The target is the bacterial large ribosomal subunit protein uL24.

Target sequence: MKKFKLKKKDMVLVIAGKDKGKKGEVIQLFDTTDRVLVSKINLVWKHKKPSQNEPGGREQMEAPIHVSNIMLIDPESEKPTRVKRDTLANGDRTRVSKKTGKVIL

Starting binder: SAEEAISRIIDRYLRIESRIERRGERLKARAGRRDAARIEEIVDRLLIRAEDVLWDGIVAVERAAQ

Predicted complex (target, then binder):
Amino acid sequence: MKKFKLKKKDMVLVIAGKDKGKKGEVIQLFDTTDRVLVSKINLVWKHKKPSQNEPGGREQMEAPIHVSNIMLIDPESEKPTRVKRDTLANGDRTRVSKKTGKVIL
Amino acid sequence: SAEEAISRIIDRYLRIESRIERRGERLKARAGRRDAARIEEIVDRLLIRAEDVLWDGIVAVERAAQ
């Protein structure tokens, strides 16, 4: 199983589920379950309890989606790409596009 | 619709990607180290072509919907 490493603010293309074909920005990562939150993707209704100054009701929130349901969009080429991880000369880990061989920050 | 066309393009990509990966793994399982590395290079080239087809298809559908 390929492990895909994403970062906050990455743009991604959704390739499975009800939001297939949509693009969105990564908001949050859940490394232990290989899931992410993507802005305006996989919206679910959440029950909101009434509080002192707010009536209750439902609001939409992003629910986590598995990384297998998305592809990273390379910010330079603006095209979907598979990535690999690499190590820079200074020891830092980075992401490299399998398509272009260039670093994706 | 444009949404249905994009969905079909993505589904086709996923089938092609899965076929390339599975065939590559079968061939590598029967190969020595030198041949396995060459098989991986061929698999990567085919997957890159599949990614280009995916993107070109999405762009074409989006242009037609304008």
């Amino acid at each position: 199983m390929k492990k895909f490493k994403l970062k906050k603010k990455d743009m991604v293309l959704v390739i499975a589920g009800k939001d297939k074909g949509k693009k969105g920005e990564v908001i949050q990562l859940f490394d232990t379950t290989d899931r992410v939150l993507v802005s305006k993707i996989n919206l679910v209704w959440k029950h909101k309890k009434p509080s002192q100054n707010e009536p209750g009701g439902r609001e939409q929130m992003e629910a986590p989606i598995h990384v297998s349901n998305i592809m990273l969009i390379d910010p330079e080429s603006e095209k979907p790409t598979r990535v690999k991880r690499d190590t820079l000369a200074n020891g830092d880990r980075t992401r490299v596009s399998k398509k272009t061989g260039k670093v994706i920050l | 619709s444009a949404e249905e066309a994009i969905s079909r393009i993505i589904d086709r990509y996923l089938r092609i990607e899965s076929r390339i990966e599975r065939r590559g793994e079968r061939l590598k399982a029967r190969a020595g180290r030198r041949d396995a590395a060459r098989i991986e290079e061929i698999v990567d080239r085919l997957l890159i072509r599949a990614e280009d087809v995916l993107w070109d298809g999405i762009v074409a559908v989006e242009r037609a919907a304008q």

All structures and binding effects here are model predictions, and none should be taken as an experimental result.

## Mutant 1: D11->Y

With D11->Y, predicted binding weakens relative to the starting design, our first incumbent. D11, on the binder's first helix, forms a salt bridge with K20 in a target loop. Tyrosine has no charge to offer that lysine, which probably explains the loss, though the mutant cannot be placed reliably on the target.

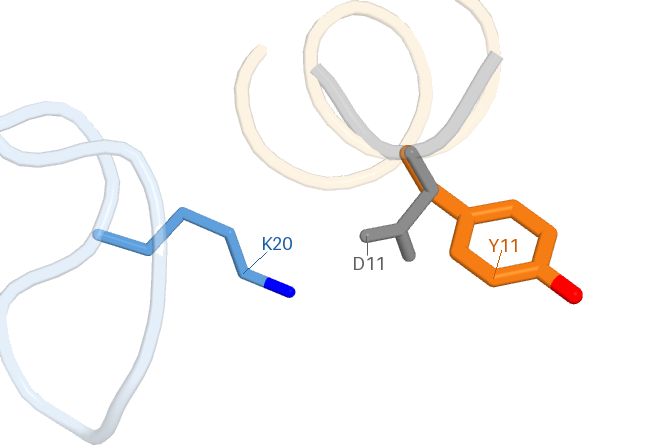
D11->Y beside target K20, with the old side chain gray, the new one orange and target residues blue. These views use one predicted model apiece and draw its polar contacts as dashes; the text follows the consensus of the predictions, so the two can differ.

## Mutant 2: V53->A

The V53->A binder is predicted to grip about as tightly as the incumbent. Neither side chain at this second-helix position makes a lasting contact with the target, so trimming it seems to cost nothing. We keep valine.

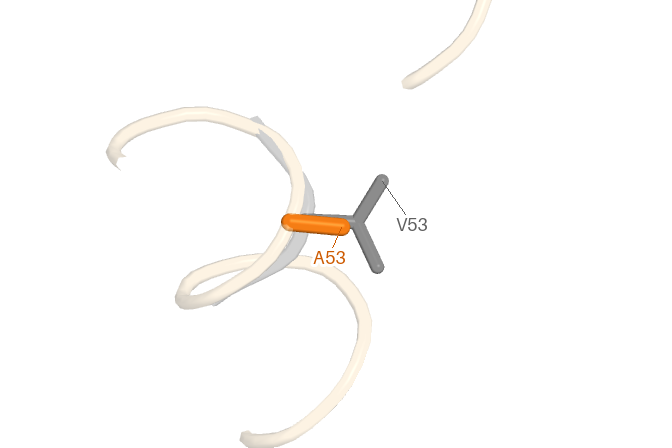
V53->A, with no target residue near enough to draw.

## Mutant 3: D52->S

On swapping D52->S, predicted binding goes down. D52, on the second helix, pairs with the target's loop lysine K99. Serine is short and neutral, so I suspect the missing charge, although the modelled complex is too uncertain to show it.

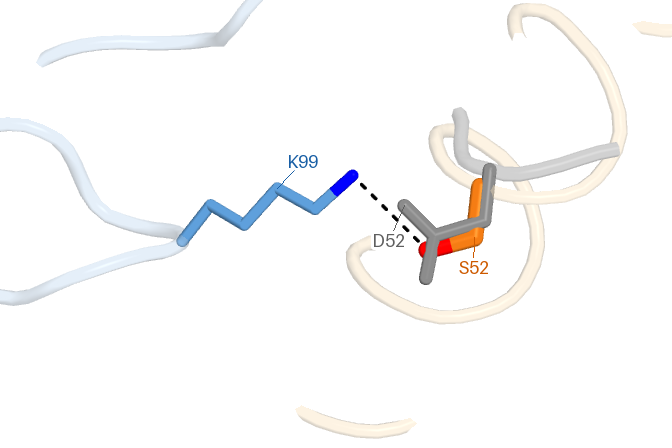
D52->S beside target K99.

## Mutant 4: L47->Y

In short, L47->Y likely leaves binding unchanged. Leucine on the second helix lies against the target's loop arginine R82, and tyrosine does the same. The ring apparently fits without adding anything, and the incumbent stays.

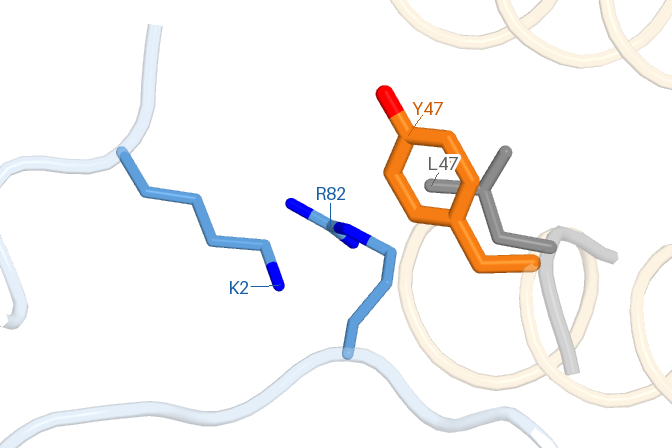
L47->Y with target K2 and R82.

## Mutant 5: W55->I

For W55->I, the prediction is weaker binding than the incumbent's. The second-helix tryptophan rests on K23, K79 and P80 in the target's strands, where a flat ring suits the proline and the lysines' hydrocarbon stems. Isoleucine presumably cannot cover that patch, and no convincing binding arrangement emerges.

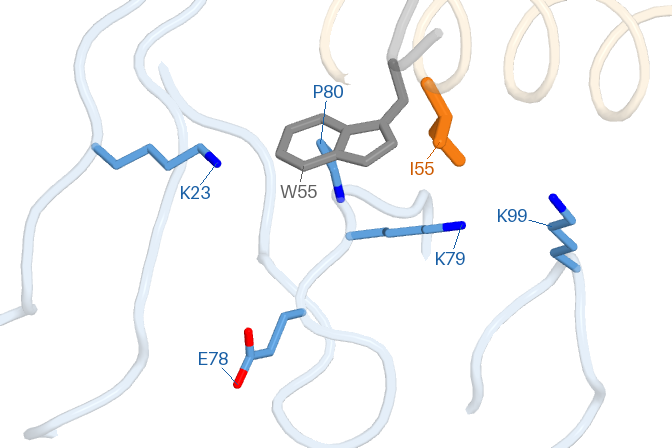
W55->I among target K23, E78, K79, P80 and K99.

## Mutant 6: E51->W

The E51->W binder is predicted to hold on far less tightly. E51, midway along the second helix, lies against target M71 and R82 and forms a salt bridge with the arginine. Tryptophan removes the charge and adds bulk. Either could hurt, and the mutant's placement is too doubtful to separate them.

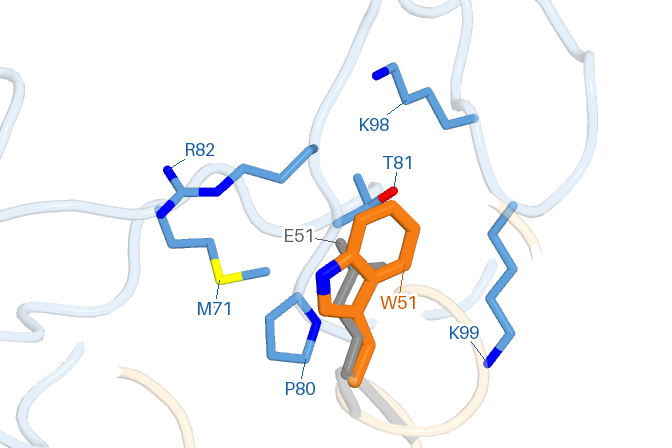
E51->W among target M71, P80, T81, R82, K98 and K99.

## Mutant 7: W55->Y

With W55->Y, computed binding stays about where it was. Tyrosine keeps the contacts with target K79 and P80 but loses K23. Set beside isoleucine, this suggests that an aromatic face over K79 and P80 is what counts. Tryptophan stays.

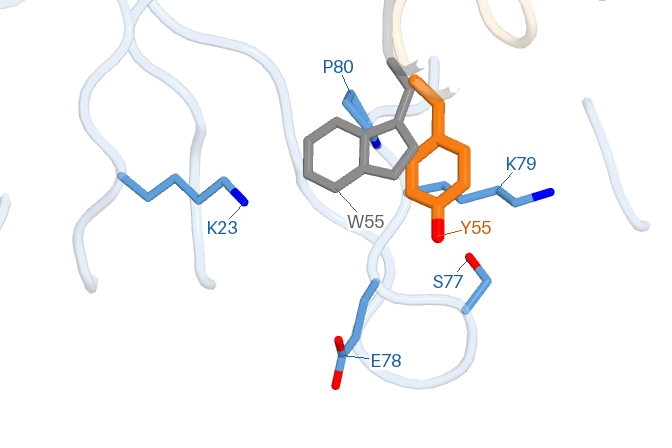
W55->Y among target K23, S77, E78, K79 and P80.

## Mutant 8: L47->D

The upshot of L47->D is likely no change in binding. Aspartate gives up leucine's contact with target R82, and binder D44 and E51 lose their salt bridges to that arginine. Meanwhile binder Y13 gains a hydrogen bond to R82, and binder I48 and L54 settle against target K98 and M71, respectively. These shifts may cancel out. We keep leucine.

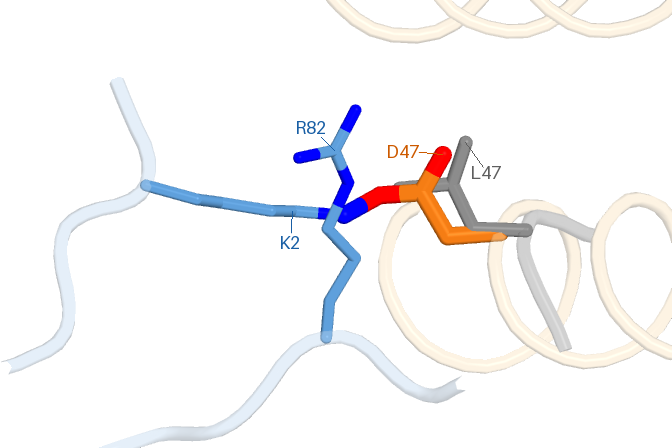
L47->D with target K2 and R82.

## Mutant 9: E51->K

E51->K comes out weaker than the incumbent in predicted binding. Glutamate's salt bridge to target R82 is impossible for lysine, which would face a like charge. The model finds no dependable placement, but as with tryptophan, losing the acid is a plausible cause.

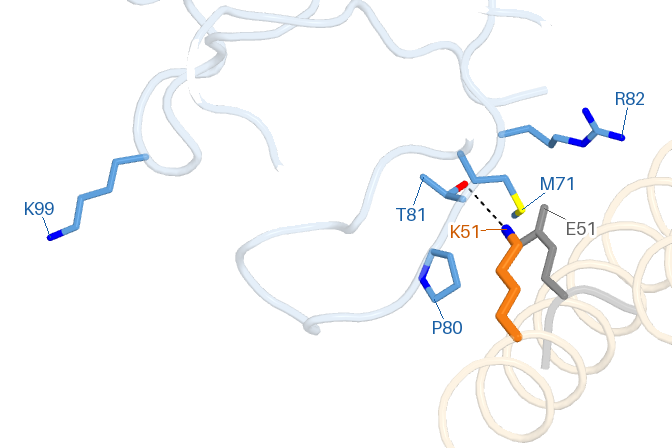
E51->K among target M71, P80, T81, R82 and K99.

## Mutant 10: Y13->P

The Y13->P binder should grip far less tightly, according to the model. Y13, on the first helix, leans on M71 in a target strand. Proline removes the ring and lacks the backbone NH that a helix needs, so the damage may involve both contact and fold. How this mutant would sit is unresolved.

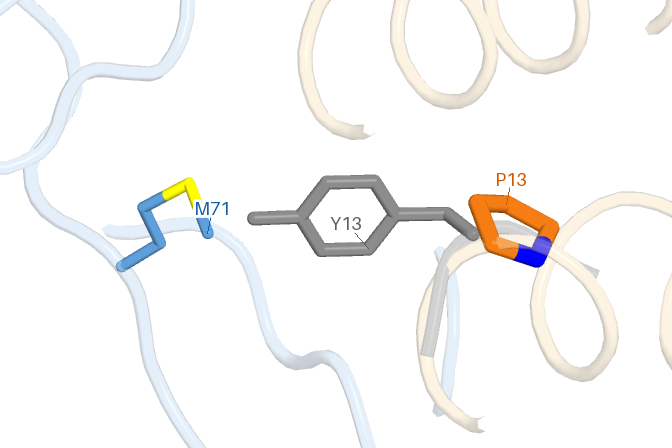
Y13->P beside target M71.

## Mutant 11: E17->R

With E17->R, predicted binding goes up sharply, and this becomes the incumbent. The first-helix glutamate has no consistent target contact, and arginine only grazes the target's loop residue I15. Binder E51 also stops nestling against target R82, though their salt bridge remains. These contacts do not explain so large a gain.

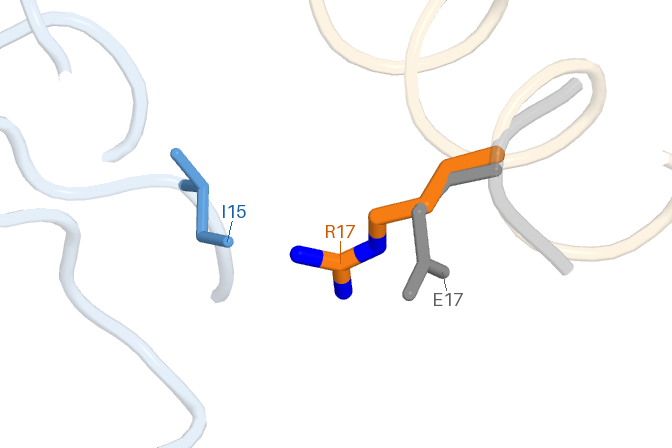
E17->R beside target I15.

## Mutant 12: E51->R

Briefly, E51->R likely binds far worse than the new incumbent. It replaces the acid that pairs with target R82 with another arginine, and the complex can no longer be modelled with confidence. Lost attraction and added repulsion would fit the lysine result too.

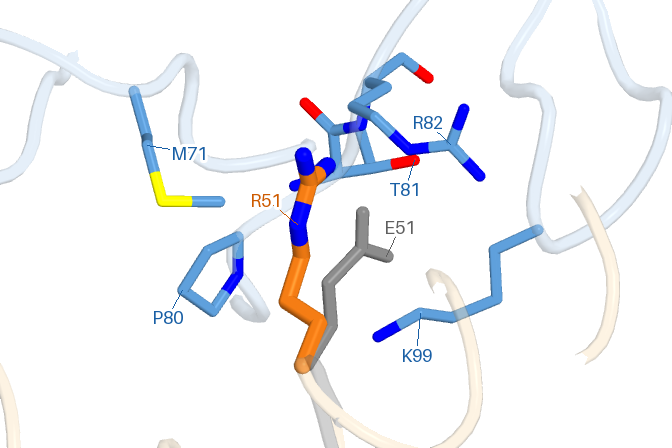
E51->R, laid onto the earlier design's pose, among target M71, P80, T81, R82 and K99.

## Mutant 13: E51->P

The computed verdict on E51->P is much weaker binding. Proline touches target M71 but makes no salt bridge to R82, and it may distort the helix. These four replacements for E51 differ widely in shape, yet all fare worse, which points to the negative charge they all lack.

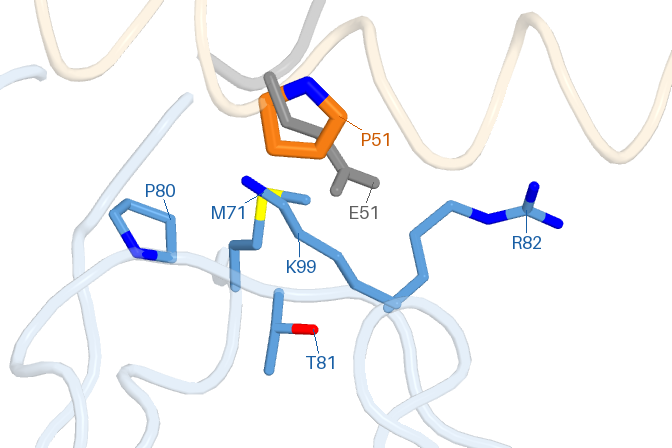
E51->P among target M71, P80, T81, R82 and K99.

## Mutant 14: D52->Y

The D52->Y binder has a much looser predicted grip. Tyrosine lies against target K99 where aspartate made a salt bridge. Binder E51 picks up both packing and a salt bridge with K99, apparently without making up the loss. Together with serine, this argues for an acid at position 52 itself.

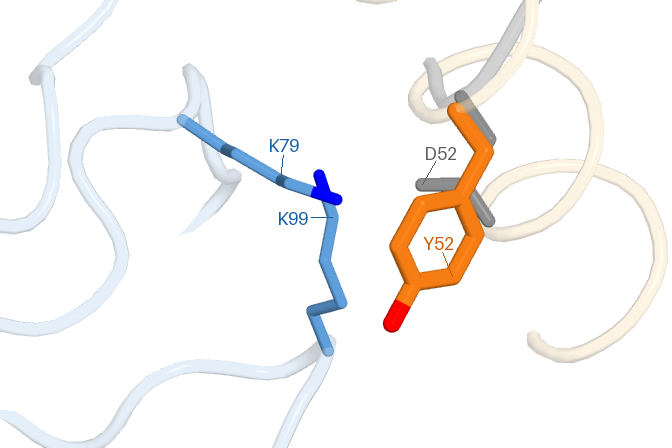
D52->Y with target K79 and K99.

## Mutant 15: D44->E

On swapping D44->E, modelled binding falls steeply. In the incumbent, this second-helix aspartate forms salt bridges with two target loop residues, R82 and K98. Glutamate keeps only R82, while binder E51 regains its packing against that arginine. The charge is the same, so the extra methylene probably puts the carboxylate out of position to serve both partners.

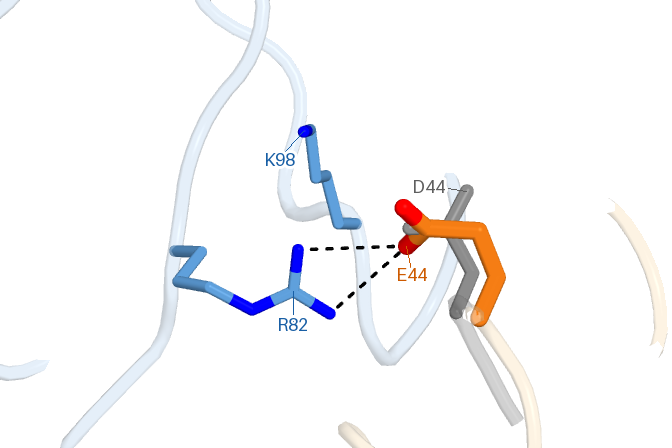
D44->E with target R82 and K98.

## Mutant 16: D44->W

In a word, D44->W likely binds much worse. A large neutral ring cannot reproduce aspartate's salt bridges to target R82 and K98, and the mutant has no trustworthy placement. That fits a site needing a short acid.

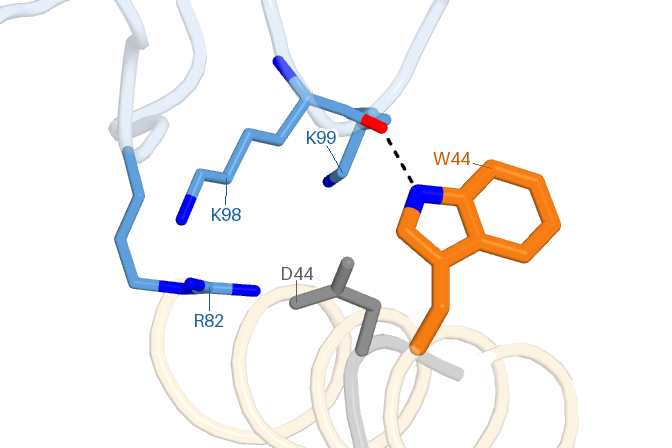
D44->W with target R82, K98 and K99.

## Mutant 17: I48->N

I48->N improves predicted binding and joins R17 in the incumbent. Isoleucine, on the second helix, simply rests against target K99. Asparagine keeps that contact and adds hydrogen bonds to target R82 and the backbone of K98. Binder E51 also gains packing against target M71, R82 and K99. An amide, able to donate and accept hydrogen bonds, seems better suited to these polar loops than a hydrocarbon.

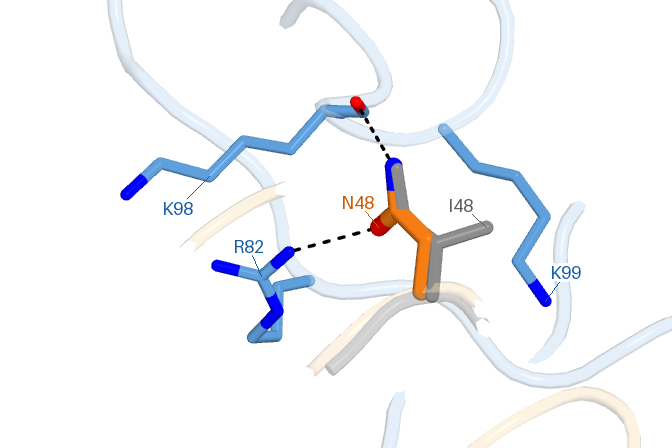
I48->N with target R82, K98 and K99.

## Mutant 18: D44->I

The D44->I binder is expected to grip far less tightly. Aspartate by now has a backbone hydrogen bond with target R82 as well as both salt bridges, whereas isoleucine only brushes R82 and K98. Binder N48 loses its bond to the K98 backbone, and binder E51 leaves target K99 for T81 and the R82 backbone. Binder L14 newly meets target I15. I infer that D44 helps organize its neighbours, and again that it takes a short acid to do so.

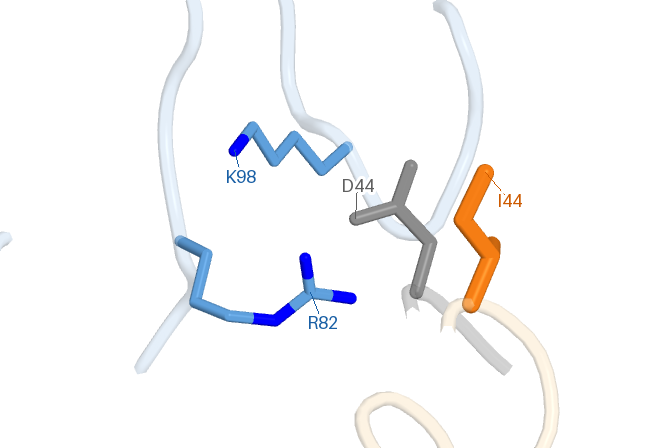
D44->I with target R82 and K98.

## What uL24 wants from a binder

The best design carries E17->R and I48->N. It is predicted to bind far better than the start, with a confidently modelled interface.

Final binder: SAEEAISRIIDRYLRIRSRIERRGERLKARAGRRDAARIEEIVDRLLNRAEDVLWDGIVAVERAAQ

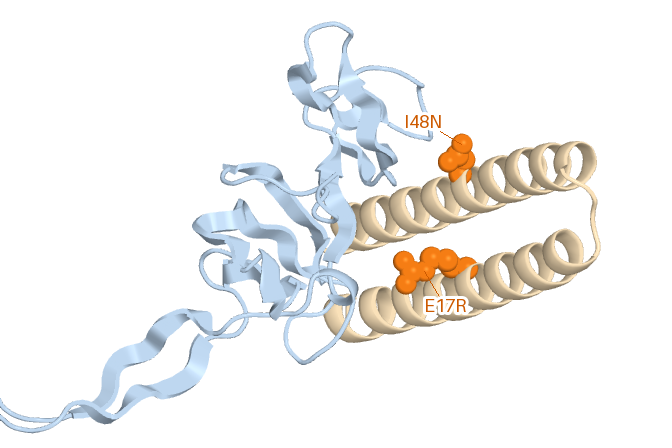
The final complex, with the target pale blue, the binder pale orange and the side chains that differ from the start as orange spheres.

The predictions favor acidic and polar side chains on the second helix, facing the target's basic loops. Binder D44 spans target R82 and K98, E51 pairs with R82 and K99, D52 pairs with K99, and N48 adds hydrogen bonds among them. Further along, binder position 55 prefers an aromatic ring over target K79 and P80. Binder L54, I58 and E62 meet target M71, L13 and K23, respectively, though none is tested by a swap.

On the first helix, the predictions favor keeping D11 opposite target K20, which binder S7 and I10 also touch, and Y13 against target M71, although only proline is tried there. Arginine is strongly preferred to glutamate at binder position 17, for reasons the contacts leave open. Positions 47 and 53 tolerate the swaps tried.

The changes to avoid, by these predictions, are removing the acids at binder positions 11, 44, 51 and 52, lengthening D44 even to glutamate, trading the ring at 55 for isoleucine, and putting proline at helical positions 13 or 51.